# Ranking minibinder variants against a DUF2249 protein

The target was a DUF2249 domain-containing protein from Halobacteria.

Target sequence: MQSPETVVDGTNAPSDRPRTVIDVRSLGPPEPLKNTLEKLVELPDETVLVQRNDRVPQFLFPKLEDRGYAYETVEGGEASDDSEGRSPSSGRTQSGDEVVTVIWRP

Starting minibinder: SFFMAKLKIRKLIKKAKRLVKKAKKVDKKKAAEYEEAVEDAVNLFKIVKKAEKKEGNDEVANAYNQIIDYLQGVIKILEAIIAK

Predicted structure:
């Protein structure tokens, strides 16, 4: 799985702007939403915010739309480009526990 | 089925609103924060219902499940405030 910051390069987000990463996977509701919105207020308009989450942040999207942000969500395990099936002997852990949302001013 | 998920969400919202009122008696500021969280769930529920009318799919199902999980988490926190 790509690092959270390099996920930006696979999205429609501006590639020439600063990037800031927050990780909300350890927070319970409503803290992921609150933490993310507070961070957006804090950041300069040109900064791309990258949120790491354990789920698609469904509560965030209406708030972003109301505030004029663009965003794109990438799901790790379900969106993986890995080949059909991994080796049975690898005991691999699915990377799909991570969901990255890239947020920016268009 | 979506009917059962929607019924569960309605029951959870009703419970959460009652718990907010009780929590306000213990910690008014924190309870108000979770009152806002409950309203966010109400609003997302409306959005997902509109999406279901256009096309009921796995994304709609996942969104309903997320609303359920969110409300259950909020209720657990509200119950902890009340038990204080």
């Amino acid at each position: 799985m790509q690092s959270p910051e390099t996920v930006v390069d696979g999205t429609n987000a501006p590639s020439d702007r600063p990037r800031t990463v927050i990780d909300v996977r350890s927070l319970g509701p409503p803290e992921p939403l609150k933490n993310t919105l507070e961070k957006l207020v804090e950041l300069p308009d040109e900064t791309v915010l990258v949120q790491r989450n354990d789920r698609v942040p469904q509560f965030l999207f209406p708030k972003l739309e109301d505030r004029g942000y663009a965003y794109e969500t990438v799901e790790g395990g379900e969106a993986s480009d890995d080949s059909e099936g991994r080796s049975p002997s690898s005991g691999r852990t699915q990377s799909g526990d991570e969901v990255v949302t890239v947020i920016w001013r268009p | 089925s979506f009917f059962m998920a929607k019924l569960k969400i309605r029951k959870l919202i009703k419970k959460a609103k009652r718990l907010v009122k009780k929590a306000k008696k213990v910690d008014k500021k924190k309870a108000a924060e979770y009152e806002e969280a409950v309203e966010d769930a109400v609003n997302l529920f409306k959005i997902v219902k509109k999406a279901e009318k256009k096309e009921g799919n796995d994304e709609v199902a996942n969104a309903y499940n997320q609303i359920i999980d969110y409300l259950q988490g909020v209720i657990k926190i509200l119950e902890a405030i009340i038990a204080k």

However plausible they look, all structures and binding effects here were computed, not measured.

## Trial 1: A to S at position 63

Mutating A to S at binder position 63 made computed binding go up relative to the starting design. On helix 3, A63 had only grazed target Q58, whereas S63 formed a hydrogen bond with it. Serine adds a hydroxyl with little extra bulk, which probably suited the nearby glutamine.

Elsewhere, binder E36 gained a salt bridge with target K63, binder I47 lost its packing against target P62, and binder Q66 lost its hydrogen bond to the backbone of target Q58. The S63 variant became the reference, meaning the best design so far, on which mutations were made and against which they were judged.

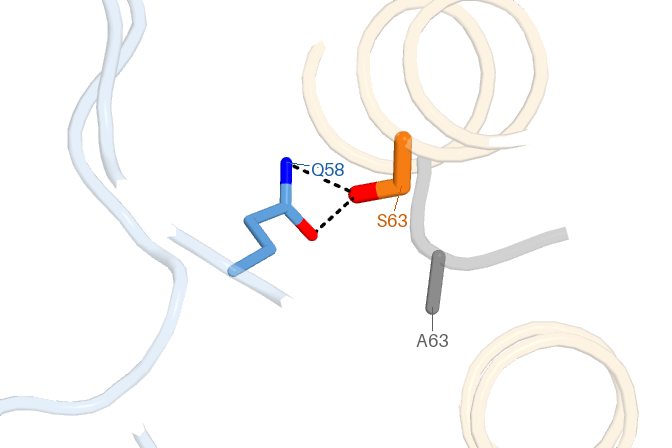
A to S at binder position 63, with the old side chain in gray, the new one in orange and target Q58 in blue. Each close-up shows one of several predicted models, with close polar atoms joined by dashes; a bond that most other predictions lack is treated as absent in the text.

## Trial 2: E to I at position 36

With E to I at position 36, the binder scored about level with the reference. E36, on helix 2, had formed a salt bridge with target K63, while the uncharged isoleucine made no lasting contact with the target. The bridge therefore seemed to contribute little, as is common when water competes for the charged groups. E36 stayed.

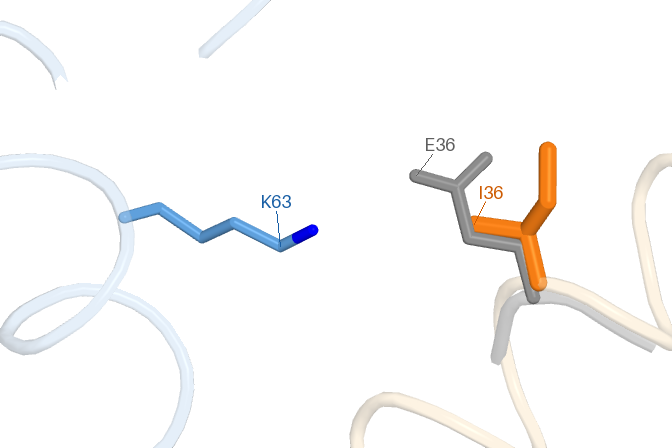
E to I at binder position 36, shown with target K63.

## Trial 3: A to E at position 41

The calculation strongly disfavored A to E at position 41. In the reference, this helix 2 alanine rested against the ring of target F59. The variant could not be placed reliably on the target, so its contacts were unknown. A likely explanation was that a longer, charged side chain fitted poorly where a methyl group had met a nonpolar surface. The mutation was dropped.

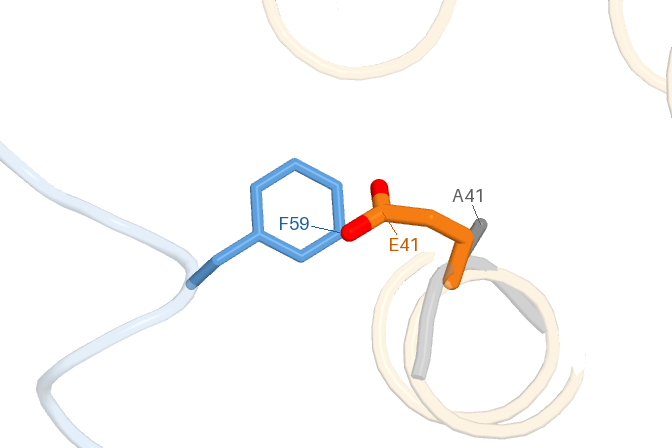
A to E at binder position 41, with the variant laid onto the reference pose beside target F59.

## Trial 4: Y to V at position 34

Computed binding went down with Y to V at position 34. From helix 2, binder Y34 had packed against target P30 and hydrogen-bonded to target E31, but V34 had no consistent partner on the target. Valine is much shorter and has no hydroxyl, so it probably lacked both the reach and the chemistry to replace tyrosine. The reference kept Y34.

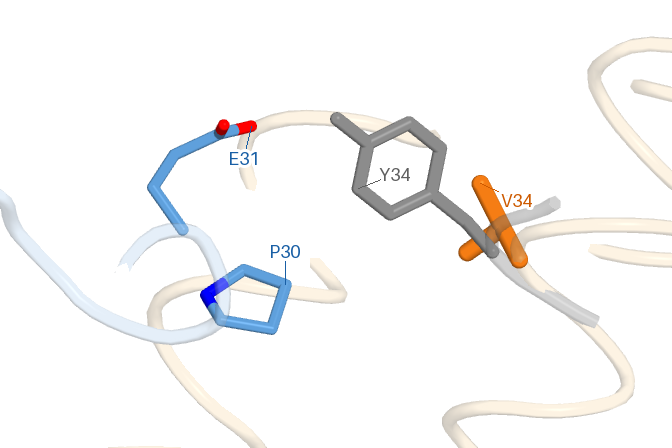
Y to V at binder position 34, shown with target P30 and E31.

## Trial 5: Q to M at position 66

The variant with Q to M at position 66 scored below the reference. Binder Q66, on helix 3, had lain against target R55 and Q58 and made a hydrogen bond to the backbone of target V56. Methionine packed against all of these residues but lost the hydrogen bond. Because the side chains are similar in size, the result suggested that the glutamine amide supplied something nonpolar packing could not. Q66 was retained.

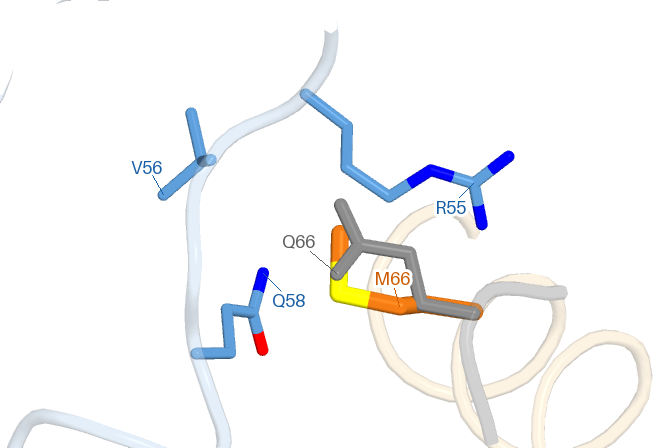
Q to M at binder position 66, shown with target R55, V56 and Q58.

## Trial 6: E to F at position 36

E to F at position 36 was disfavored by the calculation. Phenylalanine gave up the salt bridge to target K63 and found no stable contact in its place. Isoleucine had lost the same bridge without a clear penalty, so the contacts did not explain this decline. The large aromatic ring may have carried a cost of its own. The reference was unchanged.

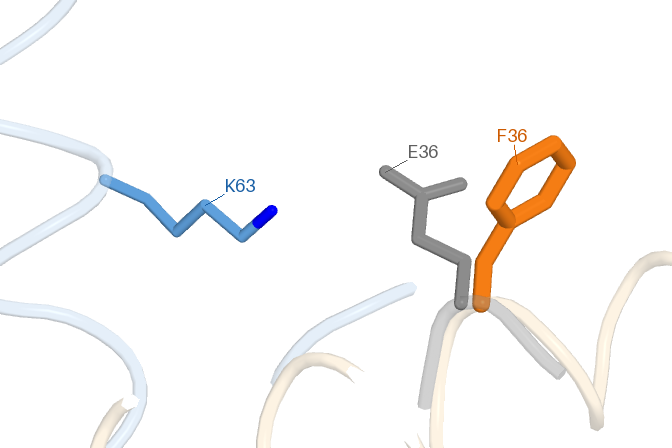
E to F at binder position 36, shown with target K63.

## Trial 7: D to E at position 40

Changing D to E at position 40 sent computed binding sharply down. Binder D40, on helix 2, had formed a salt bridge with target K63, and the variant gave no dependable bound arrangement. Glutamate keeps the negative charge but carries it one methylene farther from the backbone. This position therefore appeared to depend on side-chain length and geometry, a reminder that a chemically conservative mutation can still be disruptive. D40 remained.

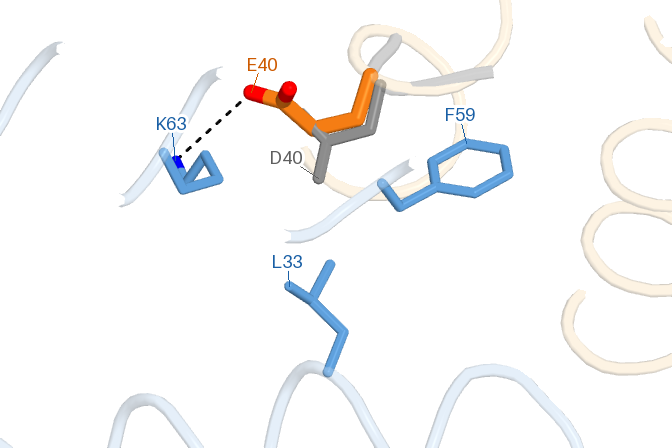
D to E at binder position 40, shown with target L33, F59 and K63.

## Trial 8: A to V at position 41

A to V at position 41 scored below the reference. Valine packed against target F59 just as alanine had, so no lost contact accounted for the drop. Its branched side chain may have crowded the ring, and valine is also less comfortable in a helix. Together with the glutamate result, this pointed to a preference for a small side chain, and A41 was kept.

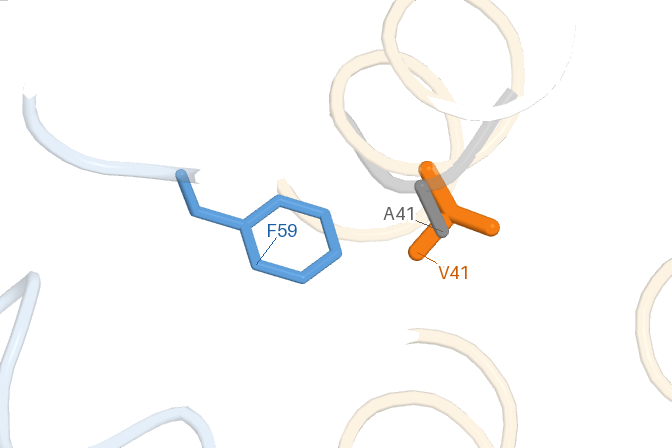
A to V at binder position 41, shown with target F59.

## Trial 9: A to L at position 37

Computed binding went up by a large margin with A to L at position 37. In the reference, this helix 2 alanine made no persistent contact with the target, whereas leucine reached target P30 and packed against it. A proline ring offers a nonpolar surface, and the longer side chain plausibly filled space beside it that alanine had left open.

Binder Y34 also changed partners, losing its packing with target P30 and its hydrogen bond to target E31 while settling against target K34. Binder Q66 gained a hydrogen bond to target Q58. The design carrying L37 and S63 became the reference.

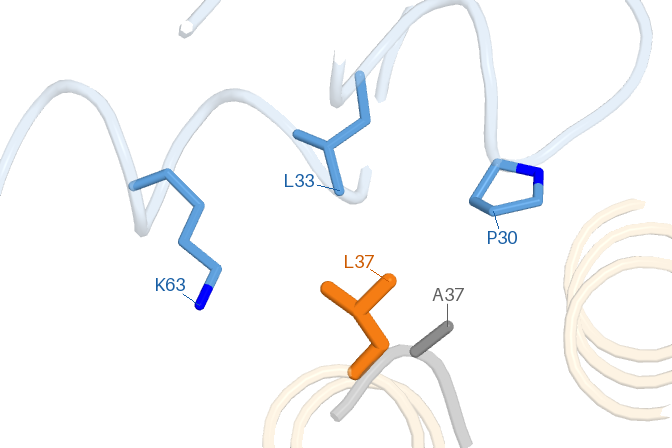
A to L at binder position 37, shown with target P30, L33 and K63.

## Trial 10: L to H at position 44 and G to Y at position 73

Made together, L to H at position 44 and G to Y at position 73 scored far below the reference. Binder L44, on helix 2, had packed against target F59, while G73, on helix 3, had only brushed target P29 and P30. No trustworthy model of the variant complex emerged.

The more polar histidine may have been a poor partner for target F59, or tyrosine may have crowded the prolines where glycine had left room. Neither mutation was tested alone, so the loss could not be assigned to either. Both were discarded.

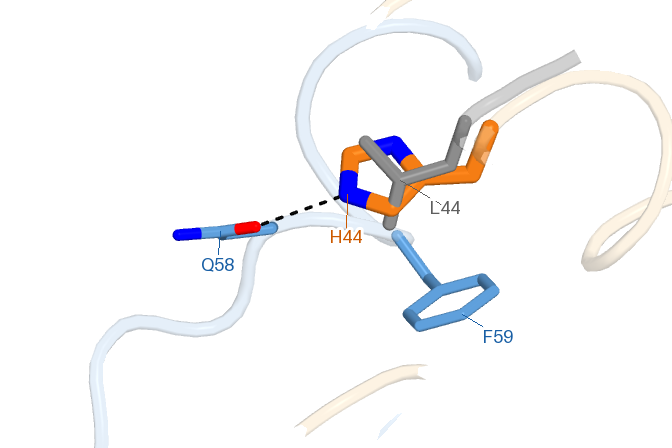
L to H at binder position 44, shown with target Q58 and F59.

## Trial 11: N to D at position 57

N to D at position 57 left computed binding essentially unchanged. Neither side chain at this helix 3 position held a contact with the target, which probably explained why the added negative charge mattered so little. Binder Q66 lost its hydrogen bond to target Q58, suggesting that this particular bond was dispensable. The reference retained N57.

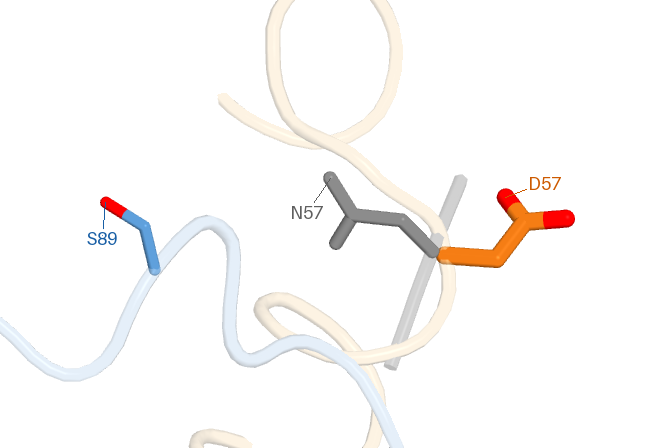
N to D at binder position 57, shown with target S89.

## Trial 12: Q to R at position 66

The calculation disfavored Q to R at position 66. Arginine packed against target V56 and Q58 and still hydrogen-bonded to Q58, but it lost the packing with target R55 and the bond to the V56 backbone. New packing of binder L44 against target Q58 and binder I67 against target F59 did not make up the difference.

As with methionine, the missing backbone bond was a plausible cause. Bringing a positive charge near target R55 may have added to the cost. Q66 stayed in place.

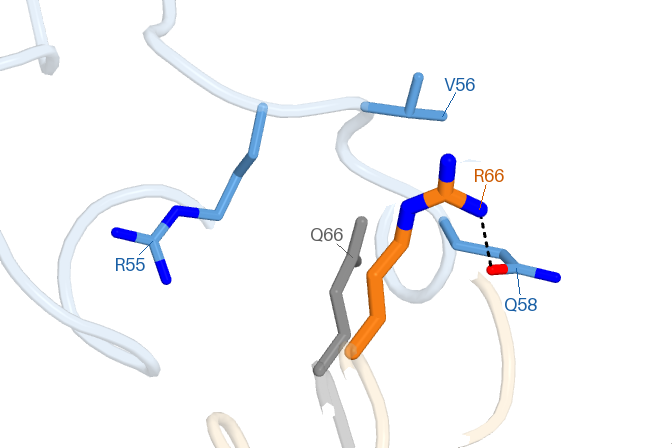
Q to R at binder position 66, shown with target R55, V56 and Q58.

## Trial 13: V to W at position 74

With V to W at position 74, computed binding went down steeply. Binder V74, on helix 3, had sat against target P30, and the variant's placement was too uncertain for its contacts to be read. Tryptophan is also hydrophobic, but its large, rigid ring system probably exceeded the space beside the proline. The mutation was not carried forward.

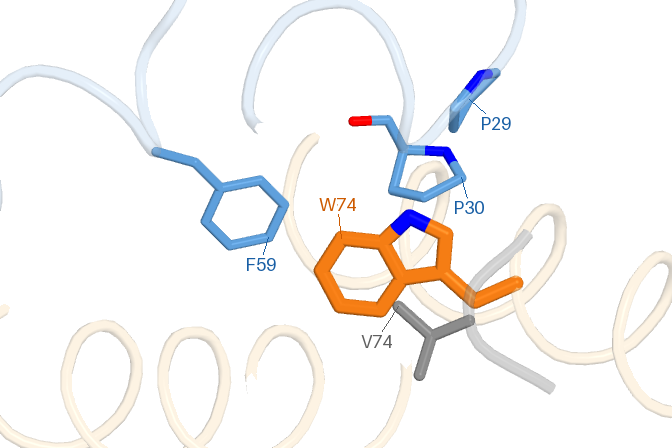
V to W at binder position 74, shown with target P29, P30 and F59.

## Trial 14: Q to Y at position 66

The binder with Q to Y at position 66 scored far below the reference. Tyrosine packed against target P29, R55, Q58 and F59, but lost the hydrogen bonds to target Q58 and the V56 backbone.

Methionine, arginine and tyrosine had all given up that backbone bond and all been disfavored, strengthening the inference that it mattered. The larger penalty here may have reflected the difficulty of fitting a stiff ring into the site. Q66 was again retained.

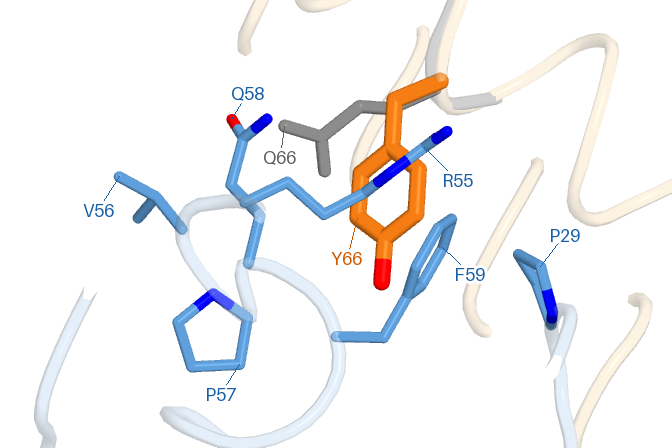
Q to Y at binder position 66, shown with target P29, R55, V56, P57, Q58 and F59.

## Trial 15: I to K at position 47 and Y to F at position 70

The combination of I to K at position 47 and Y to F at position 70 was favored by the calculation. On binder helix 2, neither I47 nor K47 maintained contact with the target. On helix 3, F70 preserved tyrosine's packing against target P29, P30 and F59 and also reached target L33. Binder Y34 lost its packing against target K34.

Removing the hydroxyl may have let the ring settle into this nonpolar patch, while lysine may have suited a position facing solvent. Their contributions were not separated, and both mutations entered the reference.

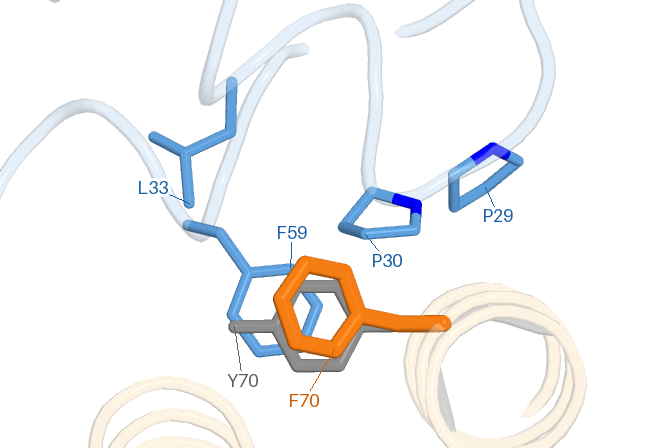
Y to F at binder position 70, shown with target P29, P30, L33 and F59.

## Trial 16: E to D at position 36

Computed binding held about steady after E to D at position 36. The shorter aspartate kept the negative charge but lost the salt bridge to target K63 and made no other regular target contact. This agreed with the isoleucine result, since the bridge again appeared optional. E36 was left as it was.

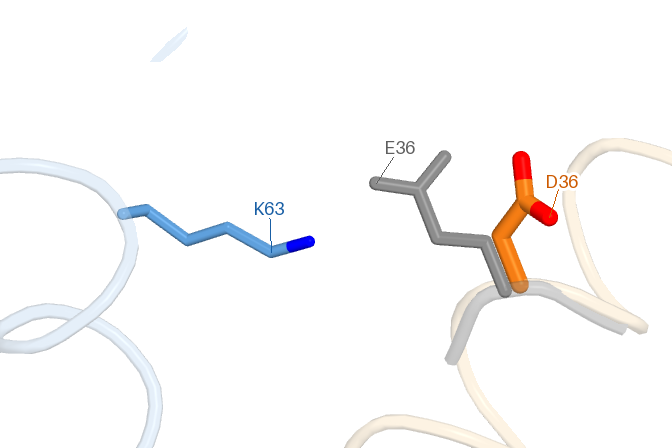
E to D at binder position 36, shown with target K63.

## The final design

The best design overall came from trial 15 and scored far above the start. It carried A to L at position 37, I to K at position 47, A to S at position 63 and Y to F at position 70, and its interface was predicted with confidence.

Final sequence: SFFMAKLKIRKLIKKAKRLVKKAKKVDKKKAAEYEELVEDAVNLFKKVKKAEKKEGNDEVANSYNQIIDFLQGVIKILEAIIAK

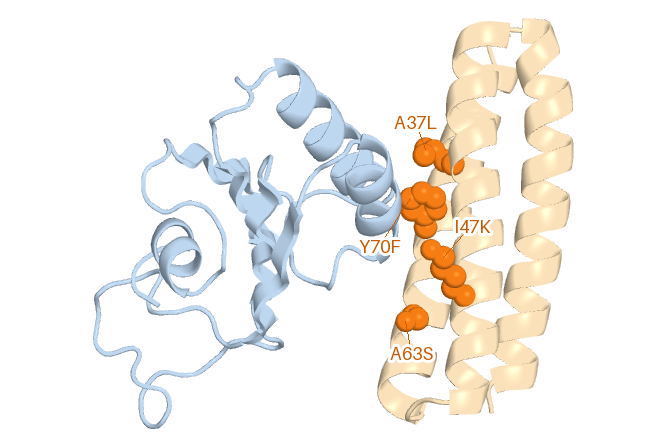
The whole final complex, with the target in pale blue, the binder in pale orange and the side chains that differ from the start as orange spheres.

## What this target wants from a binder

The predictions favored nonpolar side chains of well-matched size over target P29, P30, L33 and F59. Binder L37 gave the largest computed gain and lay against target P30 alongside binder V74 and I77. Binder F70, favored in combination with K47, spanned the patch, while the small A41 and the larger L44 met target F59.

Around this patch, the calculation favored precisely placed polar groups on the binder: a serine hydroxyl at position 63 for target Q58, a glutamine amide at position 66 for the target V56 backbone, and a short acid at position 40 for target K63. Tyrosine was preferred to valine at binder position 34 and hydrogen-bonded to target K34 in the final model. Binder D69 formed a salt bridge with target R55, although its contribution was untested.

The predictions argued against enlarging binder A41, lengthening D40, trading the Q66 backbone bond for more packing, and placing phenylalanine at position 36 or tryptophan at position 74. They also disfavored combining H44 with Y73. Added bulk appeared to help where it reached an open nonpolar surface, and to hurt where the existing side chain already fitted.